# Fitting a nanobody to a MobA-like protein, change by change

The surface this nanobody covers is a patchwork of helices, strands and loops, where aromatic and aliphatic side chains lie among glutamines and charged residues. It belongs to a MobA-like NTP transferase domain-containing protein from Bacillota. All structures and effects on binding here are computed, and none has been tested experimentally.

Target: MDIALIYMASGRGRRFGSNKLLYALNGRPLYQYGFIQLQEAARLLHRQEDMCCRLWVVSPYEEILDWCRKQGACVQKNSQAAEGMAASVRLGTACAGTAGAYAFFAADQPFIQGQTIVFFLRGFIRSGRSLGCMACGPRKGNPAIFLARYRPKLLALQGDTGGRQILRDHSEEVWYFSAAAEELQDIDTREDLKQALKML

Starting nanobody: EVQLVESGGGLVQPGGSLRLSCTTSTSLSSFSYLGWYRQAPGKQRELVASINPNDYTIYADSMKGRFTISRDNARNTVFLEMNNLTTEDTAVYYCNAFRRVRRRRFGKYWGQGTQVTVSS

The predicted pose of the binder on its target:
């Protein structure tokens, strides 16, 4: 099965006061942490499972696109990032083209681990379900994966909910992967950055 | 405090076999995954194999078919069976684990390492 891995690096972080994804966490911009882990996951899946995983990065920020392209990822500028999460999902789905599944990852989750991503994607394929996401207790959301039959719904998304709307509308088809809370932690404020630094 | 203790390293001839063990101070189910890395002199640590609580496994390409990772939950131990060893397998082998925690503490743990030397 081929899987489109879509890294959404479009968040602005209004409560952060500037572009949070470019702020350094222990000397490395926030957006790079998850990217490196996702790229490692793609490498492991390709080599071990003979799976074709292509990595796409969606961002309005040229600095992020330039760095990720130099790392070998396909990149796509998102001129409509301010319109909400749905624009990022639509664009990522469109630029990835036809795939067996579409998996979405948030760039503000610096502690996600590549090995966890591999276990998630392999577990999803083995589950026989058409939708999947990582969860910790009642917390659900990205990372999330959608089989190809949901491509029309992904392309039709509007507003700020992104793929979560599809997950809610088809909840009986969702496979949940239990992940550690720290792996799903997102960074929204400068206080979150300070706490994240203590975790390194 | 989580501790990882490796054993089973040593000197072996090319074509030989070794079994590495990593014993943890806590239940194996408290980790999101455990595994083995290795580091040859002057090189970065690289993944050898990993296993999760549901027995899903990951192997680096060069180890697939020669190495097998397994676990014994009753003894809090993860094993690496290494077969058909070559001089290129000479390295320090490290046990590694990633802990699931309820608090905001992120837990990636390493053992002290065990030397594997393949030489005639």

Numbering runs sequentially along each chain, without an antibody numbering scheme. Every change is in the nanobody, and each variant is built on and compared with the best design so far, the incumbent. The starting design has no reliable pose on the target, so its contacts cannot be read.

## 1. What does R104L do in CDR3?

A charged arginine, with no known partner, becomes a hydrophobic leucine.

Result: The variant ranks lower. Its pose is also uncertain, so no contact explains the drop.

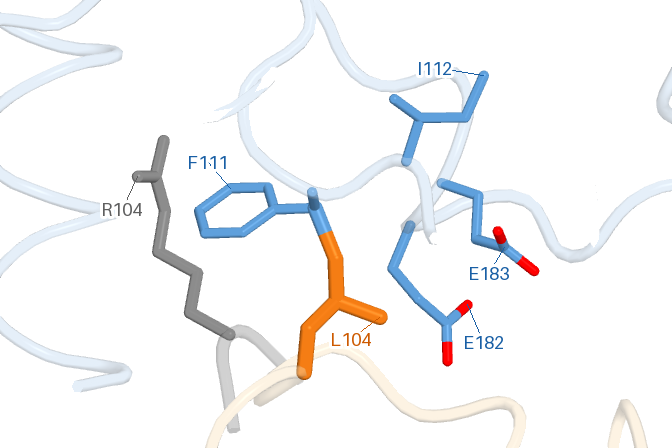
R104L near target F111, I112, E182 and E183, designs superposed, with the old side chain gray, the new one orange and target residues blue. Each close-up shows one of several predicted models, with close polar atoms joined by dashes; the text counts only contacts that most of the models share.

## 2. How does I58T fare in CDR2?

Threonine keeps isoleucine's branching but is smaller and carries a hydroxyl.

Result: I58T comes out behind in the prediction. The nanobody still has no settled placement from which to infer a reason.

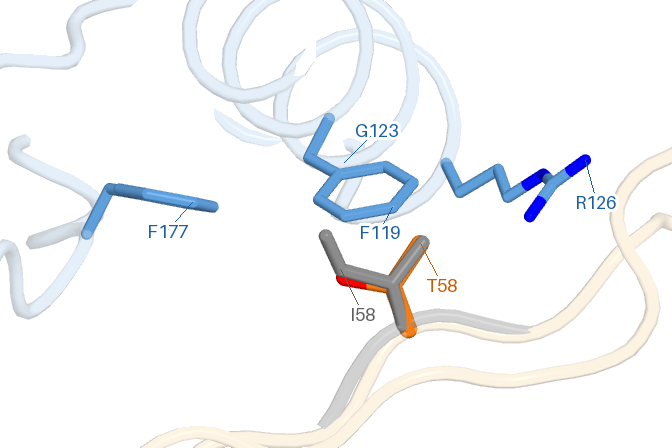
I58T with target F119, G123, R126 and F177, designs superposed.

## 3. What follows from S32W/F98L/V101I?

S32 in CDR1 gains a large ring, while in CDR3, F98 loses its ring and V101 grows slightly.

Result: The combination is computed to be unfavorable. The pose stays unresolved, and no single change can be blamed.

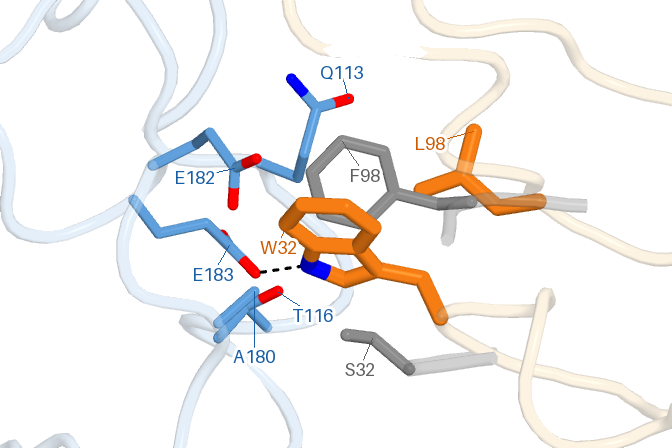
S32W and F98L with target Q113, T116, A180, E182 and E183.

## 4. What does Y33L do in CDR1?

Leucine replaces tyrosine, removing both the aromatic ring and its hydroxyl.

Result: The change is predicted to be damaging. Neither residue has dependable contacts to compare.

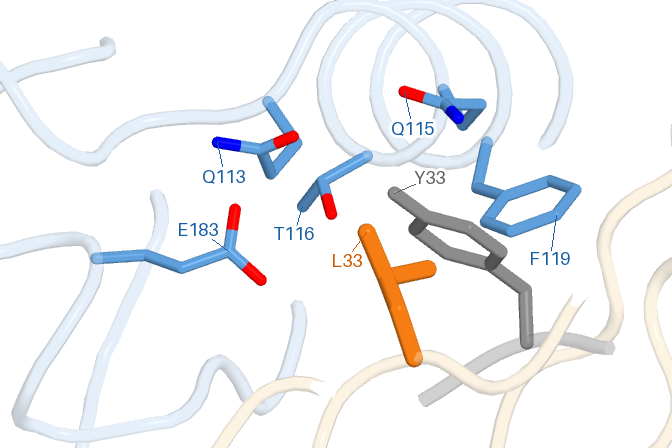
Y33L with target Q113, Q115, T116, F119 and E183.

## 5. Where does S50N/F98L/F106L land?

S50 in CDR2 takes an amide, and two CDR3 phenylalanines become leucines.

Result: It lands behind the incumbent in the prediction, with no trustworthy pose and no way to separate the changes.

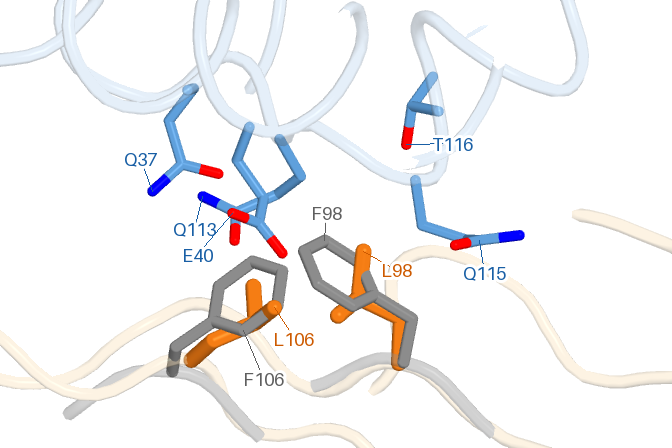
F106L and F98L with target Q37, E40, Q113, Q115 and T116, designs superposed.

## 6. How does S50T compare?

This CDR2 change keeps serine's hydroxyl and adds a methyl group beside it.

Result: S50T ranks lower, for reasons the uncertain pose does not reveal. The starting design remains the incumbent.

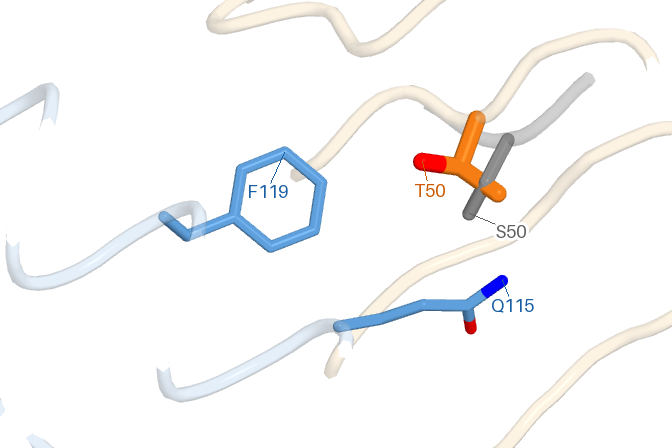
S50T with target Q115 and F119.

## 7. What does Y33F do in CDR1?

Y33, still without known contacts, keeps its ring and loses its hydroxyl.

Result: Y33F is predicted to strengthen binding and becomes the incumbent. A credible pose emerges, with F33 resting against target Q113, Q115 and F119. Since leucine ranked below tyrosine, hydrophobicity alone seems insufficient. The site probably suits a flat ring without a hydroxyl, a group that is costly to bury without a hydrogen-bond partner.

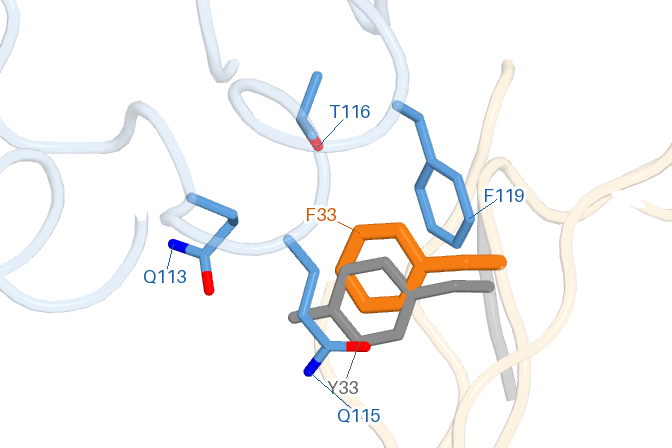
Y33F with target Q113, Q115, T116 and F119.

## 8. What follows from I58N/V101I/R103S?

I58 in CDR2 nestles against target L44, Q48, Q115, V118 and F119. In CDR3, V101 and R103 only graze target E182.

Result: The variant is predicted to weaken binding sharply, and the pose becomes unreliable. I58N disturbs the most packing, making it the likeliest cause, though this variant cannot isolate it.

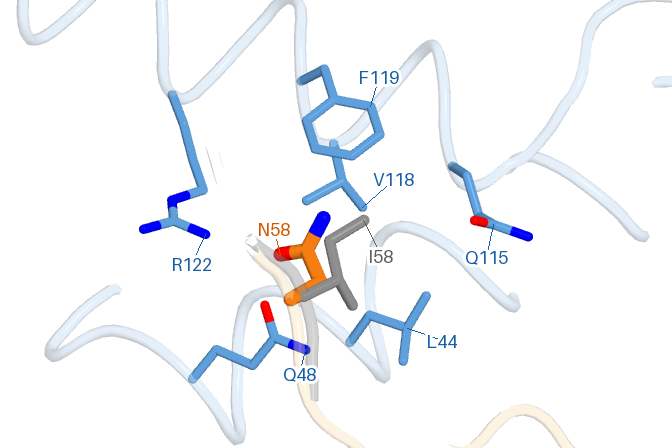
I58N with target L44, Q48, Q115, V118, F119 and R122, designs superposed.

## 9. What does I58N do alone?

Only the isoleucine changes this time, putting an amide at the position beside target L44, V118 and F119.

Result: Again the prediction falls far behind, with no dependable pose. I58N is thus sufficient for a large loss. A polar group probably cannot recover the cost of shedding water on this greasy patch, which would also fit the earlier result for threonine.

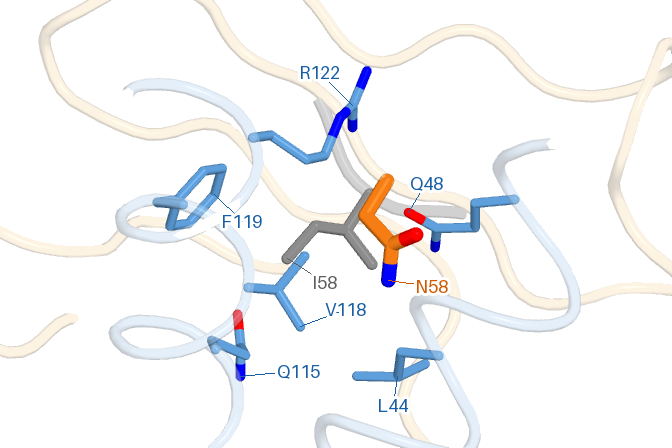
I58N alone with target L44, Q48, Q115, V118, F119 and R122, designs superposed.

## 10. How does S50N fare alone?

S50 in CDR2 hydrogen-bonds to target Q115. Asparagine is also polar, but longer.

Result: The change is computed to be strongly unfavorable, and the model no longer places the nanobody with confidence. Threonine also ranked lower in the starting design, so there may be room here for little more than serine's small hydroxyl.

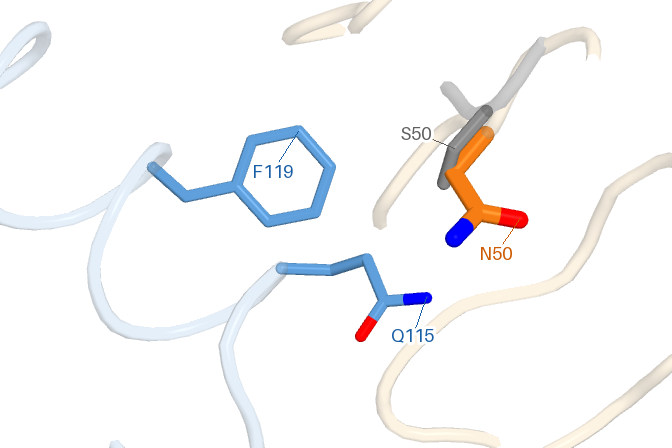
S50N with target Q115 and F119.

## 11. Where does S32I/R100F/R104G land?

All three original residues make only glancing contact with the target: S32 in CDR1 with A180 and E183, and in CDR3, R100 with S178, A179 and A180, and R104 with E182 and M199.

Result: This variant comes out ahead in the prediction, and all three changes are carried forward. F100 presses against target F111, E182, E183 and M199, while G104 forms backbone-to-backbone hydrogen bonds with target M199 and L200. I32 merely brushes target T116, A180 and E183.

The pose shifts too. Nanobody Y56 gains packing on target F177, while nanobody L47 leaves target L44, and nanobody I58 and K64 lose their packing and hydrogen bond, respectively, with target Q48. The new ring may fill a hydrophobic spot, and glycine may let the backbone come closer, but the credit belongs to the set.

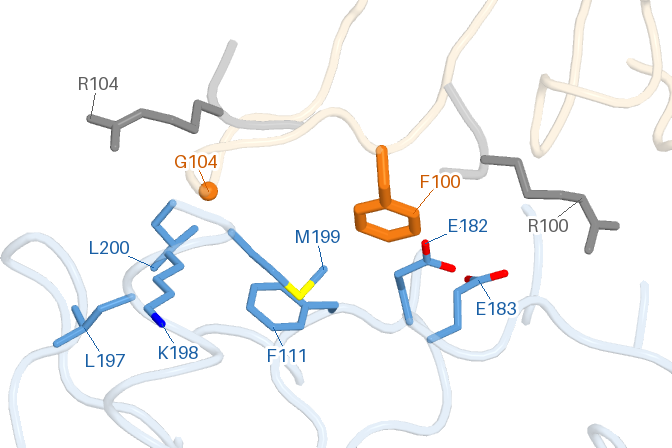
R100F and R104G with target F111, E182, E183, L197, K198, M199 and L200, designs superposed.

## 12. What does R103S do in CDR3?

R103 lightly touches target K198 and M199. Serine is much shorter and uncharged.

Result: R103S ranks lower, so arginine stays. S103 keeps only the faint contact with K198, and so small a difference does not clearly explain the loss.

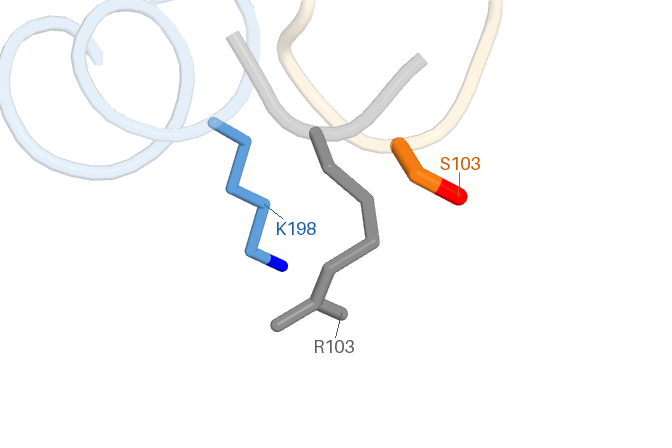
R103S with target K198.

## 13. How does N54Q compare?

N54 in CDR2 just reaches target S178. Glutamine extends the same amide by one methylene.

Result: N54Q is predicted to be highly advantageous and joins the incumbent. Q54 still only skims S178, but nearby nanobody Y56 now lies against target R126. The loop may settle differently, although the contacts at position 54 do not account for so large a gain.

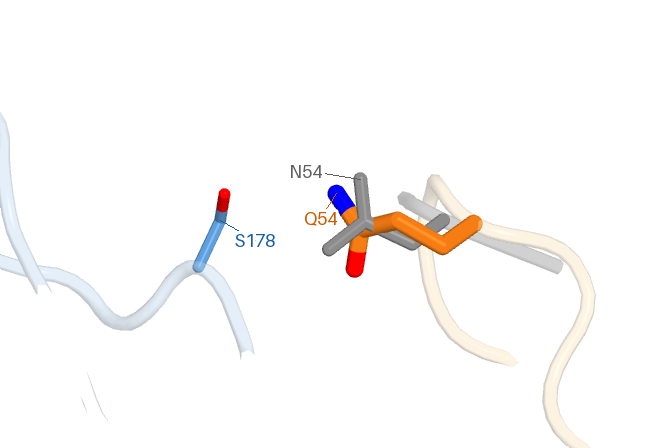
N54Q with target S178.

## 14. What does I58L do in CDR2?

I58 now sits against target Q115, V118 and F119. Leucine is the same size but branches farther from the backbone.

Result: The change is predicted to be tolerated, ranking about level, and the incumbent keeps isoleucine. L58 packs only against V118, and nanobody G104 loses its backbone bond to target L200. Set beside threonine and asparagine, this suggests that hydrophobic character matters more here than exact shape.

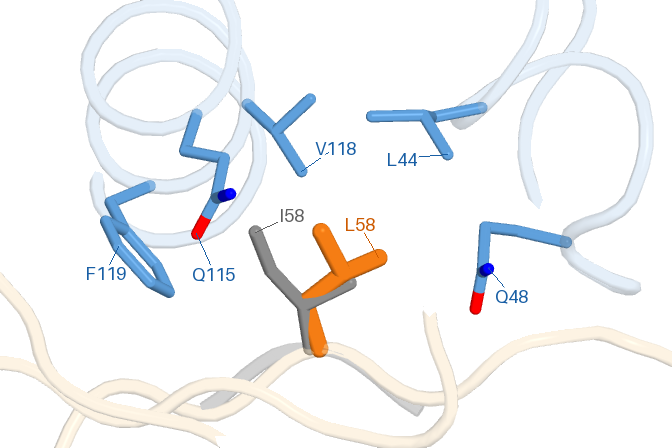
I58L with target L44, Q48, Q115, V118 and F119.

## 15. How does F100Y fare in CDR3?

F100 lies against target F111, A180, E182, E183 and M199. Tyrosine adds a hydroxyl to the tip of its ring.

Result: The prediction puts F100Y behind. Y100 retains E182 and M199 but loses its packing on F111, A180 and E183. As at position 33, the hydroxyl may keep the ring from seating well.

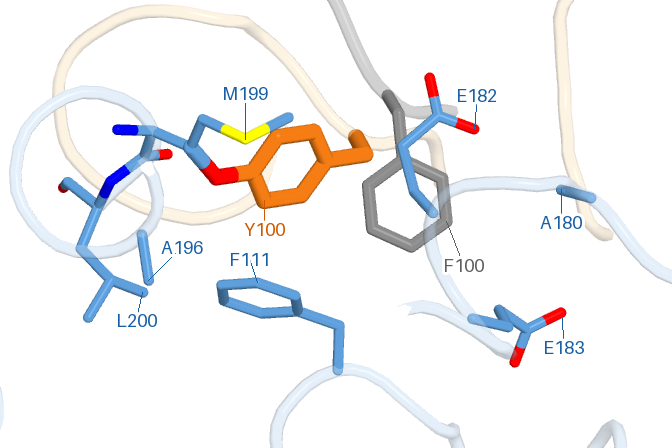
F100Y with target F111, A180, E182, E183, A196, M199 and L200.

## 16. What follows from I58N/G104V/F106G?

I58 covers target Q115, V118 and F119. In CDR3, G104 pairs with the backbone of target M199 and L200, while F106 packs against target F111, M199 and L200 and shares a backbone hydrogen bond with M199.

Result: The variant ranks far lower and has no reliable pose. I58N did as much alone in an earlier incumbent, so little can be concluded about either CDR3 change.

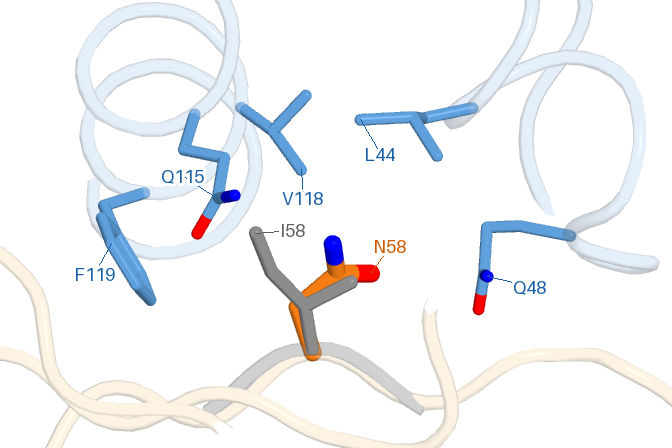
I58N with target L44, Q48, Q115, V118 and F119, designs superposed.

## 17. What does T57L do in CDR2?

T57 makes marginal contact with target F119 and R122. Leucine is larger and nonpolar.

Result: T57L is predicted to weaken binding and is not kept. The backbone of L57 hydrogen-bonds to R122, but nanobody G104 loses its bond to target L200. A local gain may be offset across the interface, though the contacts leave the cause uncertain.

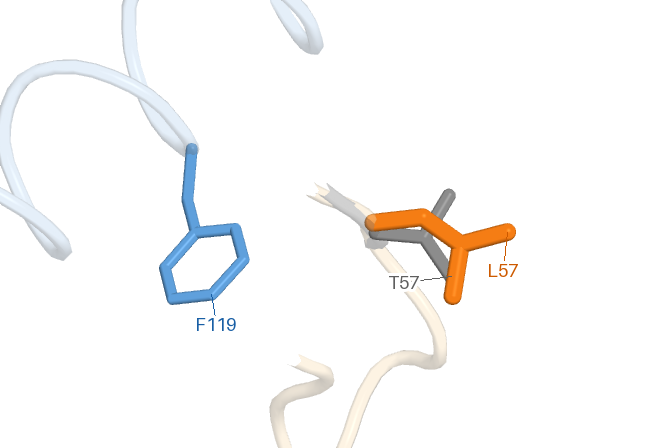
T57L with target F119.

## 18. How does F106Q fare in CDR3?

The F106 ring rests on target F111, M199 and L200, and its backbone bonds to that of M199. Glutamine substitutes a flexible, polar side chain.

Result: F106Q is computed to be favorable and becomes the incumbent. Q106 gives up the ring's packing but keeps the backbone bond, and nanobody T57 gains a backbone hydrogen bond to target R122. Nanobody Y56 loses packing on target W175, while F100 and G104 lose their packing and backbone bond, respectively, with target M199. The ring appears dispensable, but these contacts do not readily explain the gain.

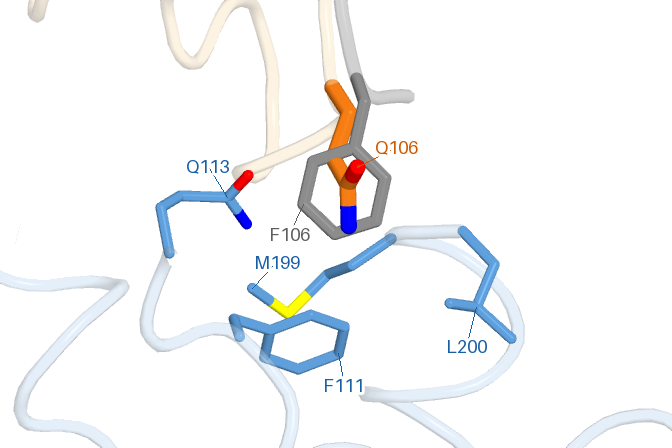
F106Q with target F111, Q113, M199 and L200.

## What this target wants from a binder

The best design overall carries S32I/Y33F/N54Q/R100F/R104G/F106Q. It ranks far above the start, and its interface is predicted with confidence.

Final nanobody: EVQLVESGGGLVQPGGSLRLSCTTSTSLSSFIFLGWYRQAPGKQRELVASINPQDYTIYADSMKGRFTISRDNARNTVFLEMNNLTTEDTAVYYCNAFRFVRRGRQGKYWGQGTQVTVSS

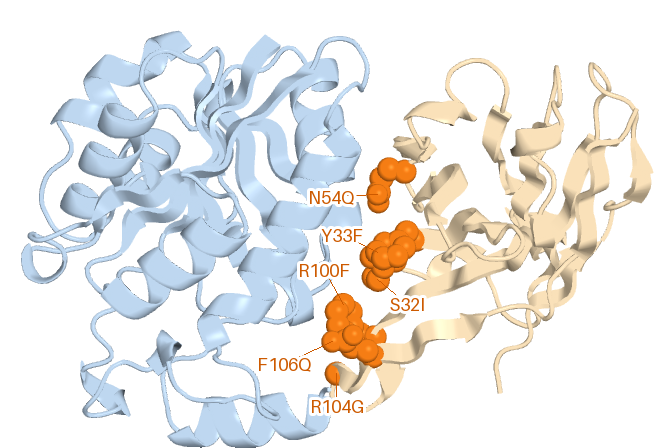
The whole final complex, with the target pale blue, the nanobody pale orange and side chains that differ from the start as orange spheres.

The predictions favor a hydrophobic core around target V118 and F119. Nanobody position 33 does best with phenylalanine, against target Q113, Q115 and F119, and position 58 with isoleucine or leucine. Nanobody N52 and Y56 also cover F119, with Y56 extending to target G123, R126 and F177. In CDR3, phenylalanine is preferred at position 100, against target F111, A180, E182 and E183, while F98, never changed alone, rests on target Q113.

Polar contacts complete the modeled interface. Target Q115 hydrogen-bonds to framework Y37 and to nanobody S50, where the small serine is favored. The backbones of nanobody T57, Y59 and Q106 bond to target R122, Q48 and M199, respectively. Framework D61 forms a salt bridge with target R47, and framework L47 meets target L44. Glutamine is favored at nanobody positions 54 and 106, for reasons that remain unclear, while I32 and G104 are supported only as part of a set.

The predictions argue against polar residues at nanobody position 58, threonine or asparagine at 50, tyrosine at 33 or 100, leucine at 33, 57 or 104, and serine in place of R103.